# Editing a nanobody against a surface-adhesin protein E-like domain

The target is a surface-adhesin protein E-like domain-containing protein from unclassified Betaproteobacteria.

Target sequence: MRKAVLMMLLAVASSSAAADWLWVGVRESTTTYFDFSTISRADNMAKLWKLIDYETSPAQNFTKPYKSHKERAEFDCEKRKMRHVALIFYSNNMGEGEAVFTENIPGAWTFHPAGSIDNFLLKIACGKE

Starting nanobody (VHH): QVQLQESGGGLVQAGGSLRLSCAASGRTFRRGISGWFRQAPGTEREFVAAIFVEAGVKYYADSVKGRFTISIDKAKNTVYLQMNSLKPEDTAVYYCAAWIREGSDGSYLYWGQGTQVTVSS

Structure prediction before any mutation:
């Protein structure tokens, strides 16, 4: 069967490089994904990669267009706050194409109260209650 | 404009089982995150279980792992919580929550009104 051969080839390609992006929300023509397989934990901190995918490329003041970016998210599991510690902007959707801009300056901490979706996602990343 | 309706709560003896249902109206559970939270008197609302609807990935609080199972019936637009081996500590109001896409503009968090679960020893 030709389809069985194609499925084997697709499975091999998919399993060797694909991130495990899980959909977590939409806001203002952007879609956010988390890759919980990239969780690392130390002390009271957790980190993972998240991806922001743009329906419409942000066009203002650009010499290098981008259609997605990844954030290295850091969570303070005790204080219920999050920040990014790295940003990488990509020319294509879903973190594909060339990295057109990289920033390794941590952002400000943002507090997330109990009952919010962000605090729920923090609890998963932190592996606790 | 989504409404969540919980059902299946009640009084049960320790060691017993209950199945909670959460039916959504207005929108489907095609993509999003749905789950259950609970609140006992004098406590904060705590996470119980969640499902990432599209991927089918599930997460549980440590206190219920192995005893509770979350599932979804997308055709009925309903999320379930099967609660087995119930303990008095499981006594609480159980709330359904859904983080659902509304059109192209955003995702919104919806809560049901809650259903009481009481586990007697």
């Amino acid at each position: 069967m030709r389809k069985a051969v194609l499925m084997m080839l697709l499975a091999v390609a998919s399993s060797s490089a694909a991130a495990d992006w899980l959909w977590v929300g939409v806001r203002e023509s952007t879609t956010t994904y988390f890759d919980f397989s990239t969780i690392s934990r130390a002390d009271n901190m957790a980190k993972l990669w998240k991806l922001i995918d743009y329906e419409t490329s942000p066009a203002q003041n650009f010499t290098k267009p981008y259609k997605s970016h990844k954030e290295r998210a850091e969570f303070d599991c005790e204080k219920r706050k999050m920040r990014h510690v790295a940003l990488i902007f990509y020319s294509n959707n879903m973190g594909e194409g060339e990295a057109v801009f990289t920033e390794n300056i941590p952002g400000a901490w943002t507090f997330h109260p109990a009952g919010s979706i962000d605090n729920f996602l923090l609890k998963i990343a932190c592996g606790k209650e | 404009q989504v409404q969540l309706q919980e059902s299946g709560g009640g009084l049960v003896q320790a060691g017993g089982s209950l199945r909670l249902s959460c039916a959504a109206s207005g929108r489907t559970f095609r993509r999003g995150i749905s789950g259950w939270f609970r609140q006992a008197p004098g406590t904060e609302r705590e996470f119980v279980a969640a499902i990432f609807v599209e991927a089918g990935v599930k997460y549980y609080a440590d206190s219920v792992k192995g005893r509770f199972t979350i599932s979804i019936d997308k055709a009925k637009n309903t999320v379930y919580l099967q609660m087995n081996s119930l303990k008095p500590e499981d006594t609480a109001v159980y709330y359904c929550a859904a983080w659902i896409r509304e059109g192209s503009d955003g995702s919104y968090l919806y809560w049901g009104q809650g259903t009481q679960v009481t586990v007697s020893s």

The site combines target strand residues, including L22, W23, V24, V26 and F36, with a helical face bearing I117, F120 and I124. All three binder CDRs and part of the framework meet this largely hydrophobic surface.

Every complex here is modeled, and every binding outcome is a prediction rather than a measurement. Numbering runs sequentially along each chain, not by an antibody scheme. Edits are always to the binder, and are made on the running best, initially the starting nanobody.

## Round 1: F52D

In CDR2, F52 rests against target L22, V24 and F36. Would F52D be predicted to bind less well than the running best?

Prediction: Yes, far less well. No reliable pose emerges, plausibly because a charge is costly to bury in this greasy patch.

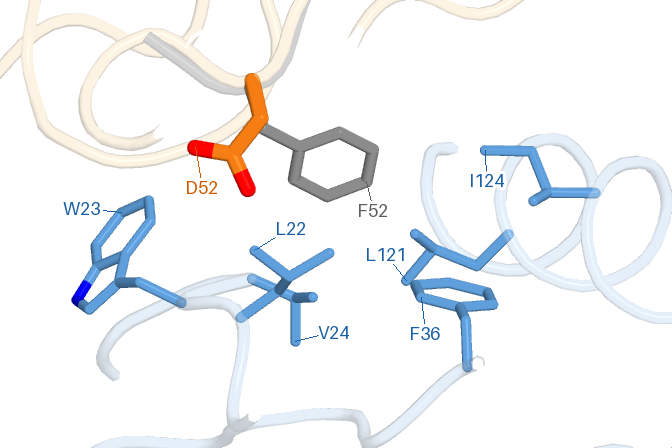
F52D laid onto the earlier pose, with the old side chain gray, the new one orange, and target residues including L22, V24 and F36 blue. Each close-up shows one of several predicted models, with close polar atoms joined by dashes; the description keeps to bonds found in a majority of the models.

## Round 2: W99L

In CDR3, W99 touches target I117 and hydrogen-bonds to the V24 backbone. Would you expect W99L to loosen the binder's hold?

Prediction: No, it tightens it greatly, and W99L is carried forward. Leucine gives up the hydrogen bond but contacts both target I117 and F120, while a shifted pose brings binder I33 against target I124. The smaller side chain may let the binder settle against the helix.

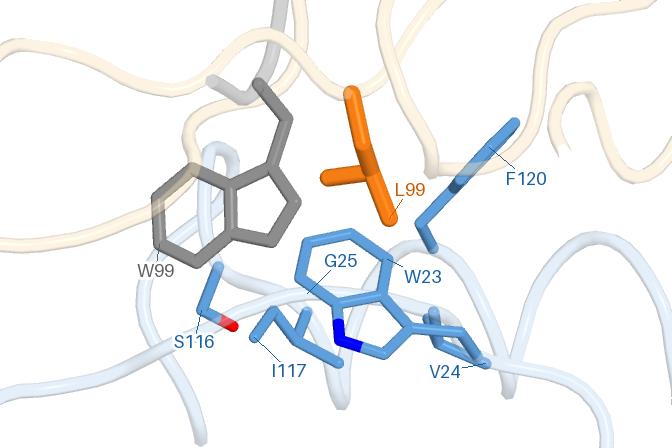
W99L beside target V24, I117 and F120.

## Round 3: R31D+G32M+S104H+L109S

In CDR1, R31 leans on target W23, and G32 grazes W23 and V24. In CDR3, S104 brushes target E28, while L109 contacts F120 and G115, sharing a backbone hydrogen bond with the latter. Would R31D+G32M+S104H+L109S strengthen the modeled grip?

Prediction: No, it weakens the grip sharply. The pose shifts and D31 still meets target W23, but S109 has no lasting contact. Losing the leucine may matter, though no edit is isolated.

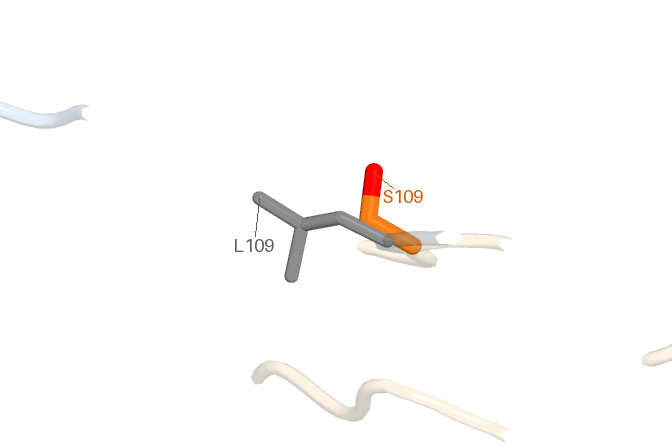
L109S, with the old binder laid onto the new pose and no target residue near enough to draw.

## Round 4: F52I

F52 now lies against target L22 and F34. Would you predict F52I to be affinity-enhancing, affinity-reducing or neutral?

Prediction: Affinity-reducing. Isoleucine keeps only target L22, which binder V57 loses as the pose shifts. Hydrophobicity alone seems insufficient, with the broad ring probably spanning this patch better.

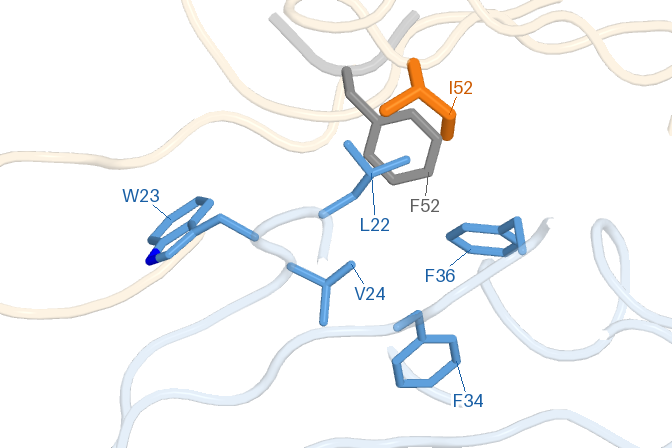
F52I near target L22, F34 and F36.

## Round 5: S107W

S107 in CDR3 nestles against target G25 and I117 and hydrogen-bonds to the V26 backbone through both backbone and side chain. Should we expect S107W to bind better or worse than the running best?

Prediction: Far worse. The variant cannot be placed with confidence. Tryptophan is probably too bulky where the backbones approach so closely.

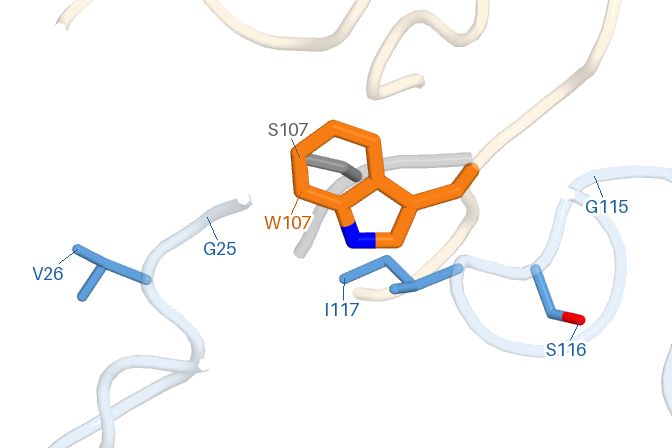
S107W beside target G25, V26 and I117.

## Round 6: G32P+F52R+G106D+L109I

G32 skims target W23 and V24, and G106 in CDR3 skims V26 and R27. F52 contacts target L22 and F34, while L109 meets G115 and F120. Would G32P+F52R+G106D+L109I be predicted to bind less well?

Prediction: Yes, far less well. There is no dependable pose to inspect. A charge at position 52 and the loss of flexible glycines are both suspects, but cannot be separated.

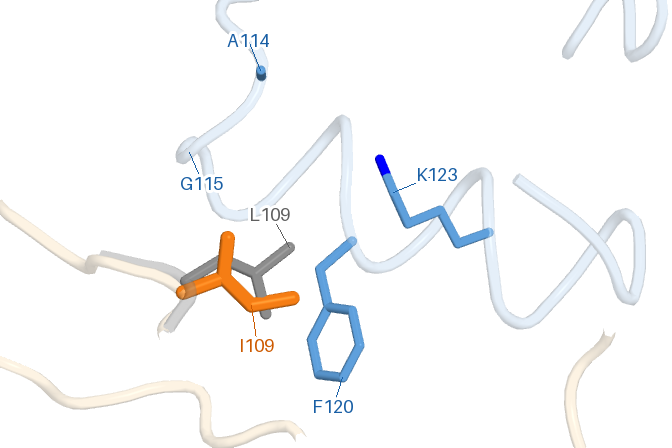
L109I laid onto the earlier pose, near target G115, F120 and K123.

## Round 7: A55K

A55 in CDR2 only just reaches target L22. Would you expect A55K to loosen the hold?

Prediction: No, it tightens it, and A55K joins the running best. Lysine lies along target L22, forms a salt bridge with D20 and hydrogen-bonds to the W21 backbone. The pose shifts, pairing binder E44 with target K123. A hydrocarbon stem with a positive tip seems suited to a hydrophobic patch with an acidic edge.

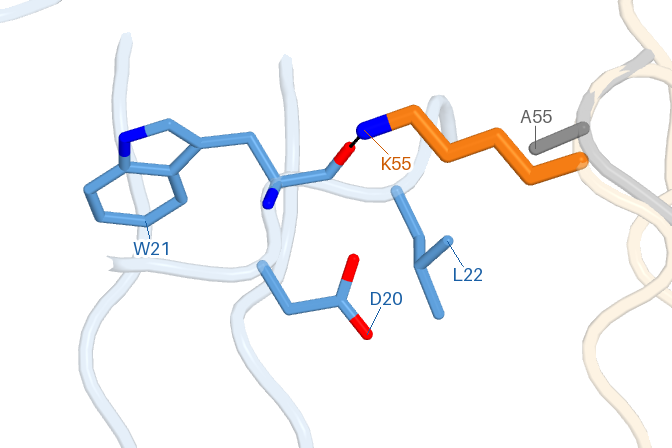
A55K with target D20, W21 and L22.

## Round 8: S104R

S104 makes glancing contact with target V26 and E28. Would S104R strengthen the modeled grip?

Prediction: No, binding stays roughly where it was, and the edit is not kept. Arginine forms a salt bridge with target E55, but the cost of shedding water may cancel the gain.

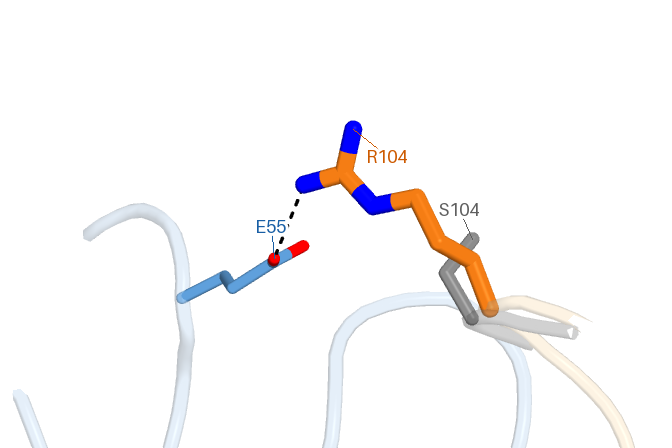
S104R and target E55.

## Round 9: V57K+R101E+G103S+S104R

V57 in CDR2 touches target L22. In CDR3, R101 lies on target W23 and V26, G103 has no stable partner, and S104 grazes V26 and E28. Would you predict V57K+R101E+G103S+S104R to enhance affinity, reduce it or be neutral?

Prediction: Affinity-enhancing, and all four edits are carried forward. K57 keeps target L22 and adds a salt bridge to D20. E101 retains the old contacts, and S103 brushes target V26. R104 pairs with target E55 and makes a backbone hydrogen bond with S29. Since S104R alone is neutral, the gain presumably needs at least one companion edit.

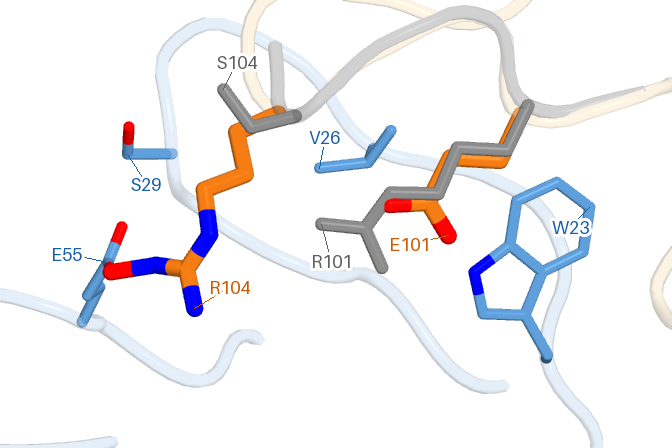
S104R and R101E with target W23, V26, S29 and E55.

## Round 10: L109M

L109 now sits against target I117 and F120. Should we expect L109M to bind better or worse?

Prediction: Worse than the running best. Methionine keeps target F120 but loses I117, suggesting that branched leucine fits this helical surface better.

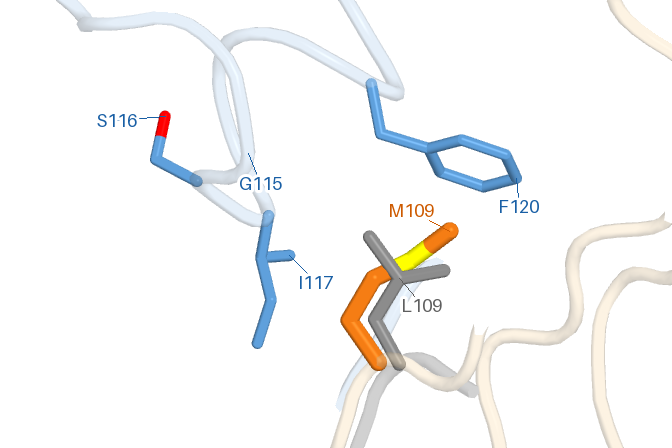
L109M beside target I117 and F120.

## Round 11: E101L

E101 rests on target W23 and V26. Would E101L be predicted to bind less well?

Prediction: Yes, less well. Leucine touches the same residues, so local contacts do not explain the result. Binder R104 loses its backbone bond to target S29, hinting at an effect on loop shape.

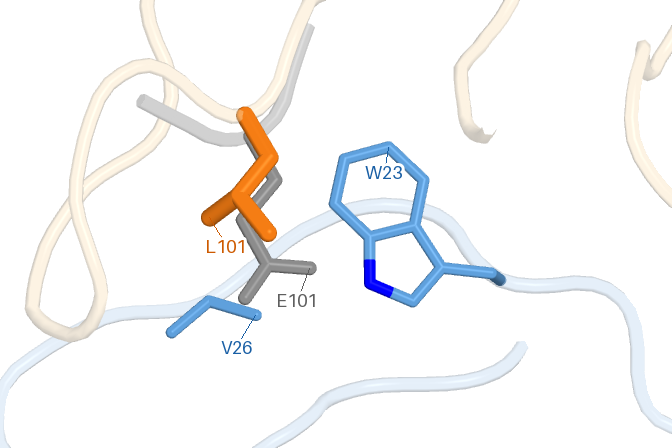
E101L against target W23 and V26.

## Round 12: Y59E

Y59 in CDR2 spans target L22, F36 and K128. Would you expect Y59E to loosen the hold?

Prediction: Yes, it loosens. Glutamate retains only target F36 and forms no salt bridge with K128. The ring's coverage probably counts for more here than a complementary charge.

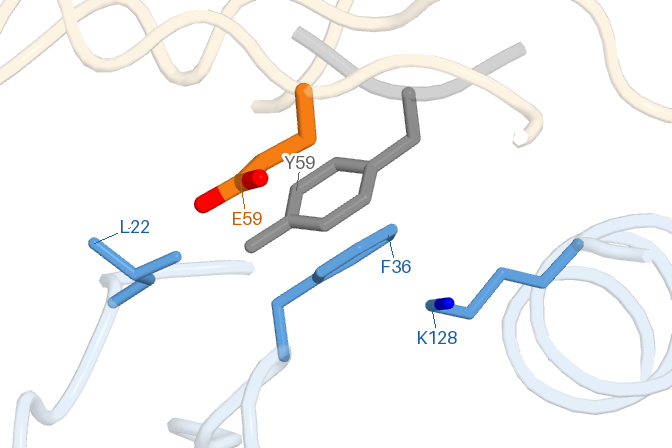
Y59E among target L22, F36 and K128.

## Round 13: F52L+Y59W+L99Y+S107G

F52 and Y59 share target L22 and F36, with Y59 also reaching K128. L99 contacts target W23, I117 and F120, and S107 bonds to the V26 backbone. Would F52L+Y59W+L99Y+S107G strengthen the modeled grip?

Prediction: No, it weakens the grip greatly. In a shifted pose, L52 keeps only target L22 and W59 only F36. Y99 meets target V24 and I117 but misses F120, and G107 loses steady contact. Any of these losses could contribute.

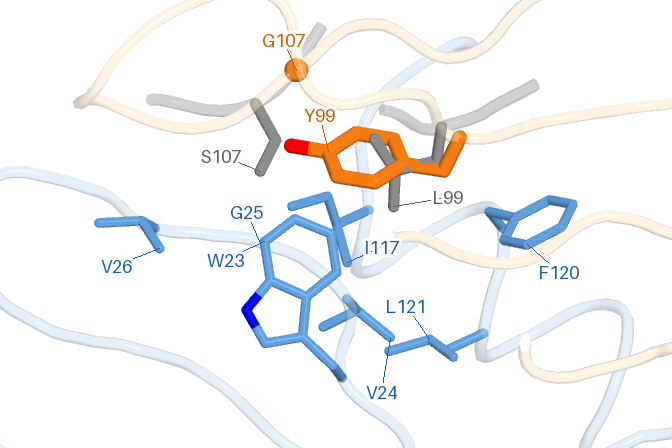
L99Y and S107G near target V24, V26, I117 and F120.

## Round 14: S107D

S107 ties CDR3 to the backbone of target V26. Would you predict S107D to be affinity-enhancing, affinity-reducing or neutral?

Prediction: Strongly affinity-reducing. Aspartate loses those hydrogen bonds and merely skims the surface, and binder R104 loses its bond to target S29. As with tryptophan, the likely lesson is that this spot suits a small, neutral hydroxyl.

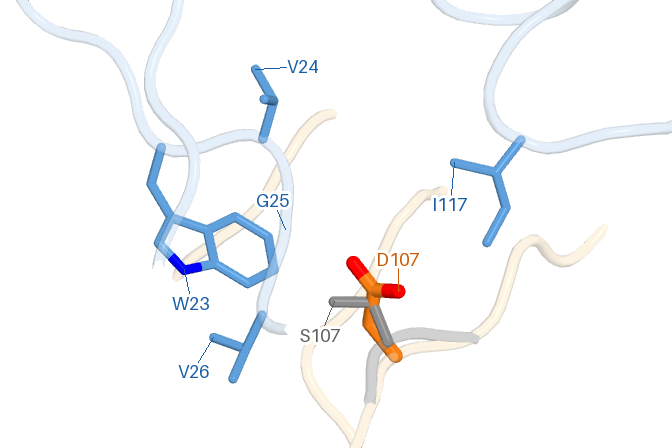
S107D near target G25, V26 and I117.

## Round 15: I33V

I33 in CDR1 bridges target V24 and F120. Should we expect I33V to bind better or worse?

Prediction: Neither; it binds about the same, and I33 stays. Valine keeps target F120 and loses V24, a contact that apparently contributes little.

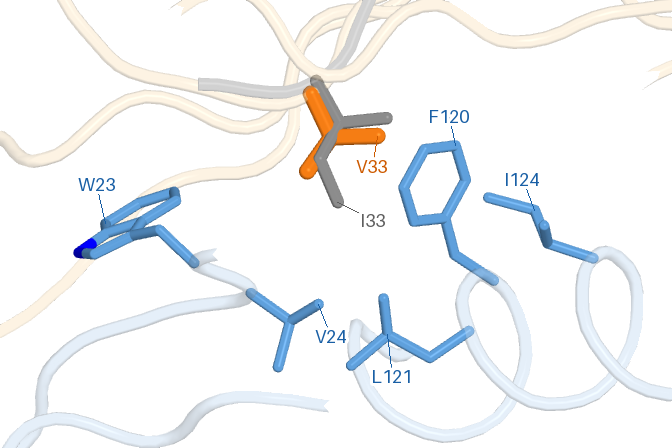
I33V near target V24 and F120.

## Round 16: A50L

A50 in CDR2 lightly touches target I124. Would A50L be predicted to bind less well?

Prediction: Yes, far less well. Leucine presses on target I124, but binder K55 loses its bonds to D20 and W21, and binder F47 loses target K123. The added bulk may act as a wedge.

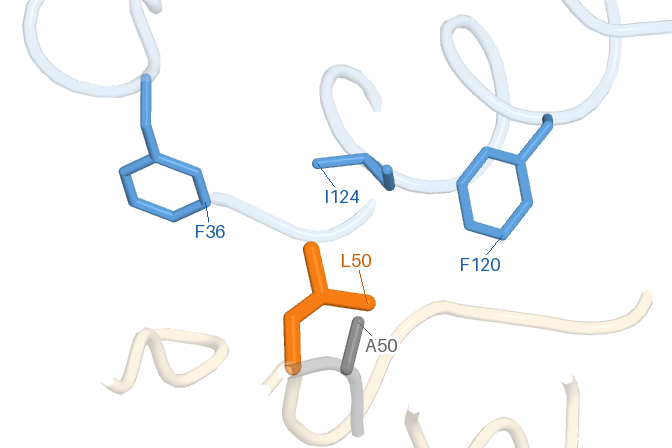
A50L with target F36, F120 and I124.

## Round 17: I33F

I33 still contacts target V24 and F120. Would you expect I33F to loosen the hold?

Prediction: Yes, it loosens. The ring reaches target F120 and L121, and binder F52 and Y59 gain contacts. However, binder L99 loses target F120 and binder E44 loses its salt bridge to K123, which suggests crowding along the helix.

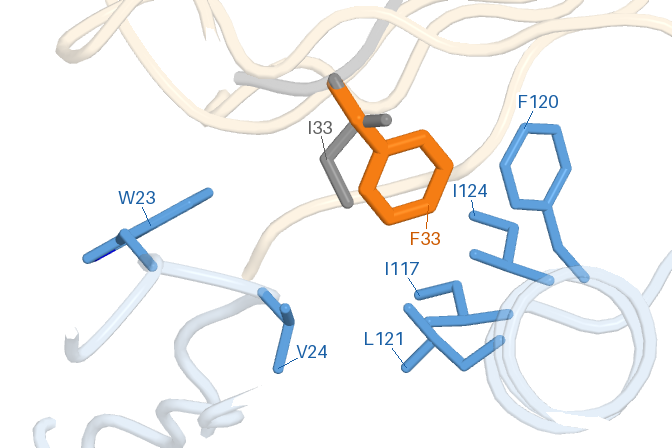
I33F near target V24, F120 and L121.

## The final design

The overall best carries A55K+V57K+W99L+R101E+G103S+S104R. It is predicted to bind far better than the start, with a confidently modeled interface.

Final sequence: QVQLQESGGGLVQAGGSLRLSCAASGRTFRRGISGWFRQAPGTEREFVAAIFVEKGKKYYADSVKGRFTISIDKAKNTVYLQMNSLKPEDTAVYYCAALIEESRDGSYLYWGQGTQVTVSS

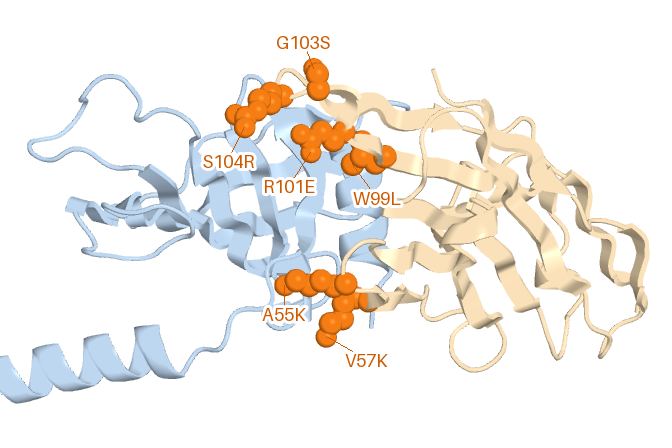
The final complex, with the target pale blue, the binder pale orange and side chains that differ from the start as orange spheres.

## What this target wants

Against target I117 and F120, the predictions favor medium-sized, branched hydrophobic side chains: leucine at binder positions 99 and 109, and isoleucine or valine at 33. Over target L22 and F36, they favor the binder's aromatic F52 and Y59.

Near target D20, they favor lysine at binder position 55. Binder K57, E101, S103 and R104 are supported as a group, with glutamate preferred to leucine at 101. Along the backbone of target V26, they favor the small, hydrogen-bonding binder S107.

The predictions argue against extra bulk at binder positions 33, 50 and 107, and against acidic side chains at 52, 59 and 107. They also caution against judging an edit by its own new contact, since it may cost others across the interface.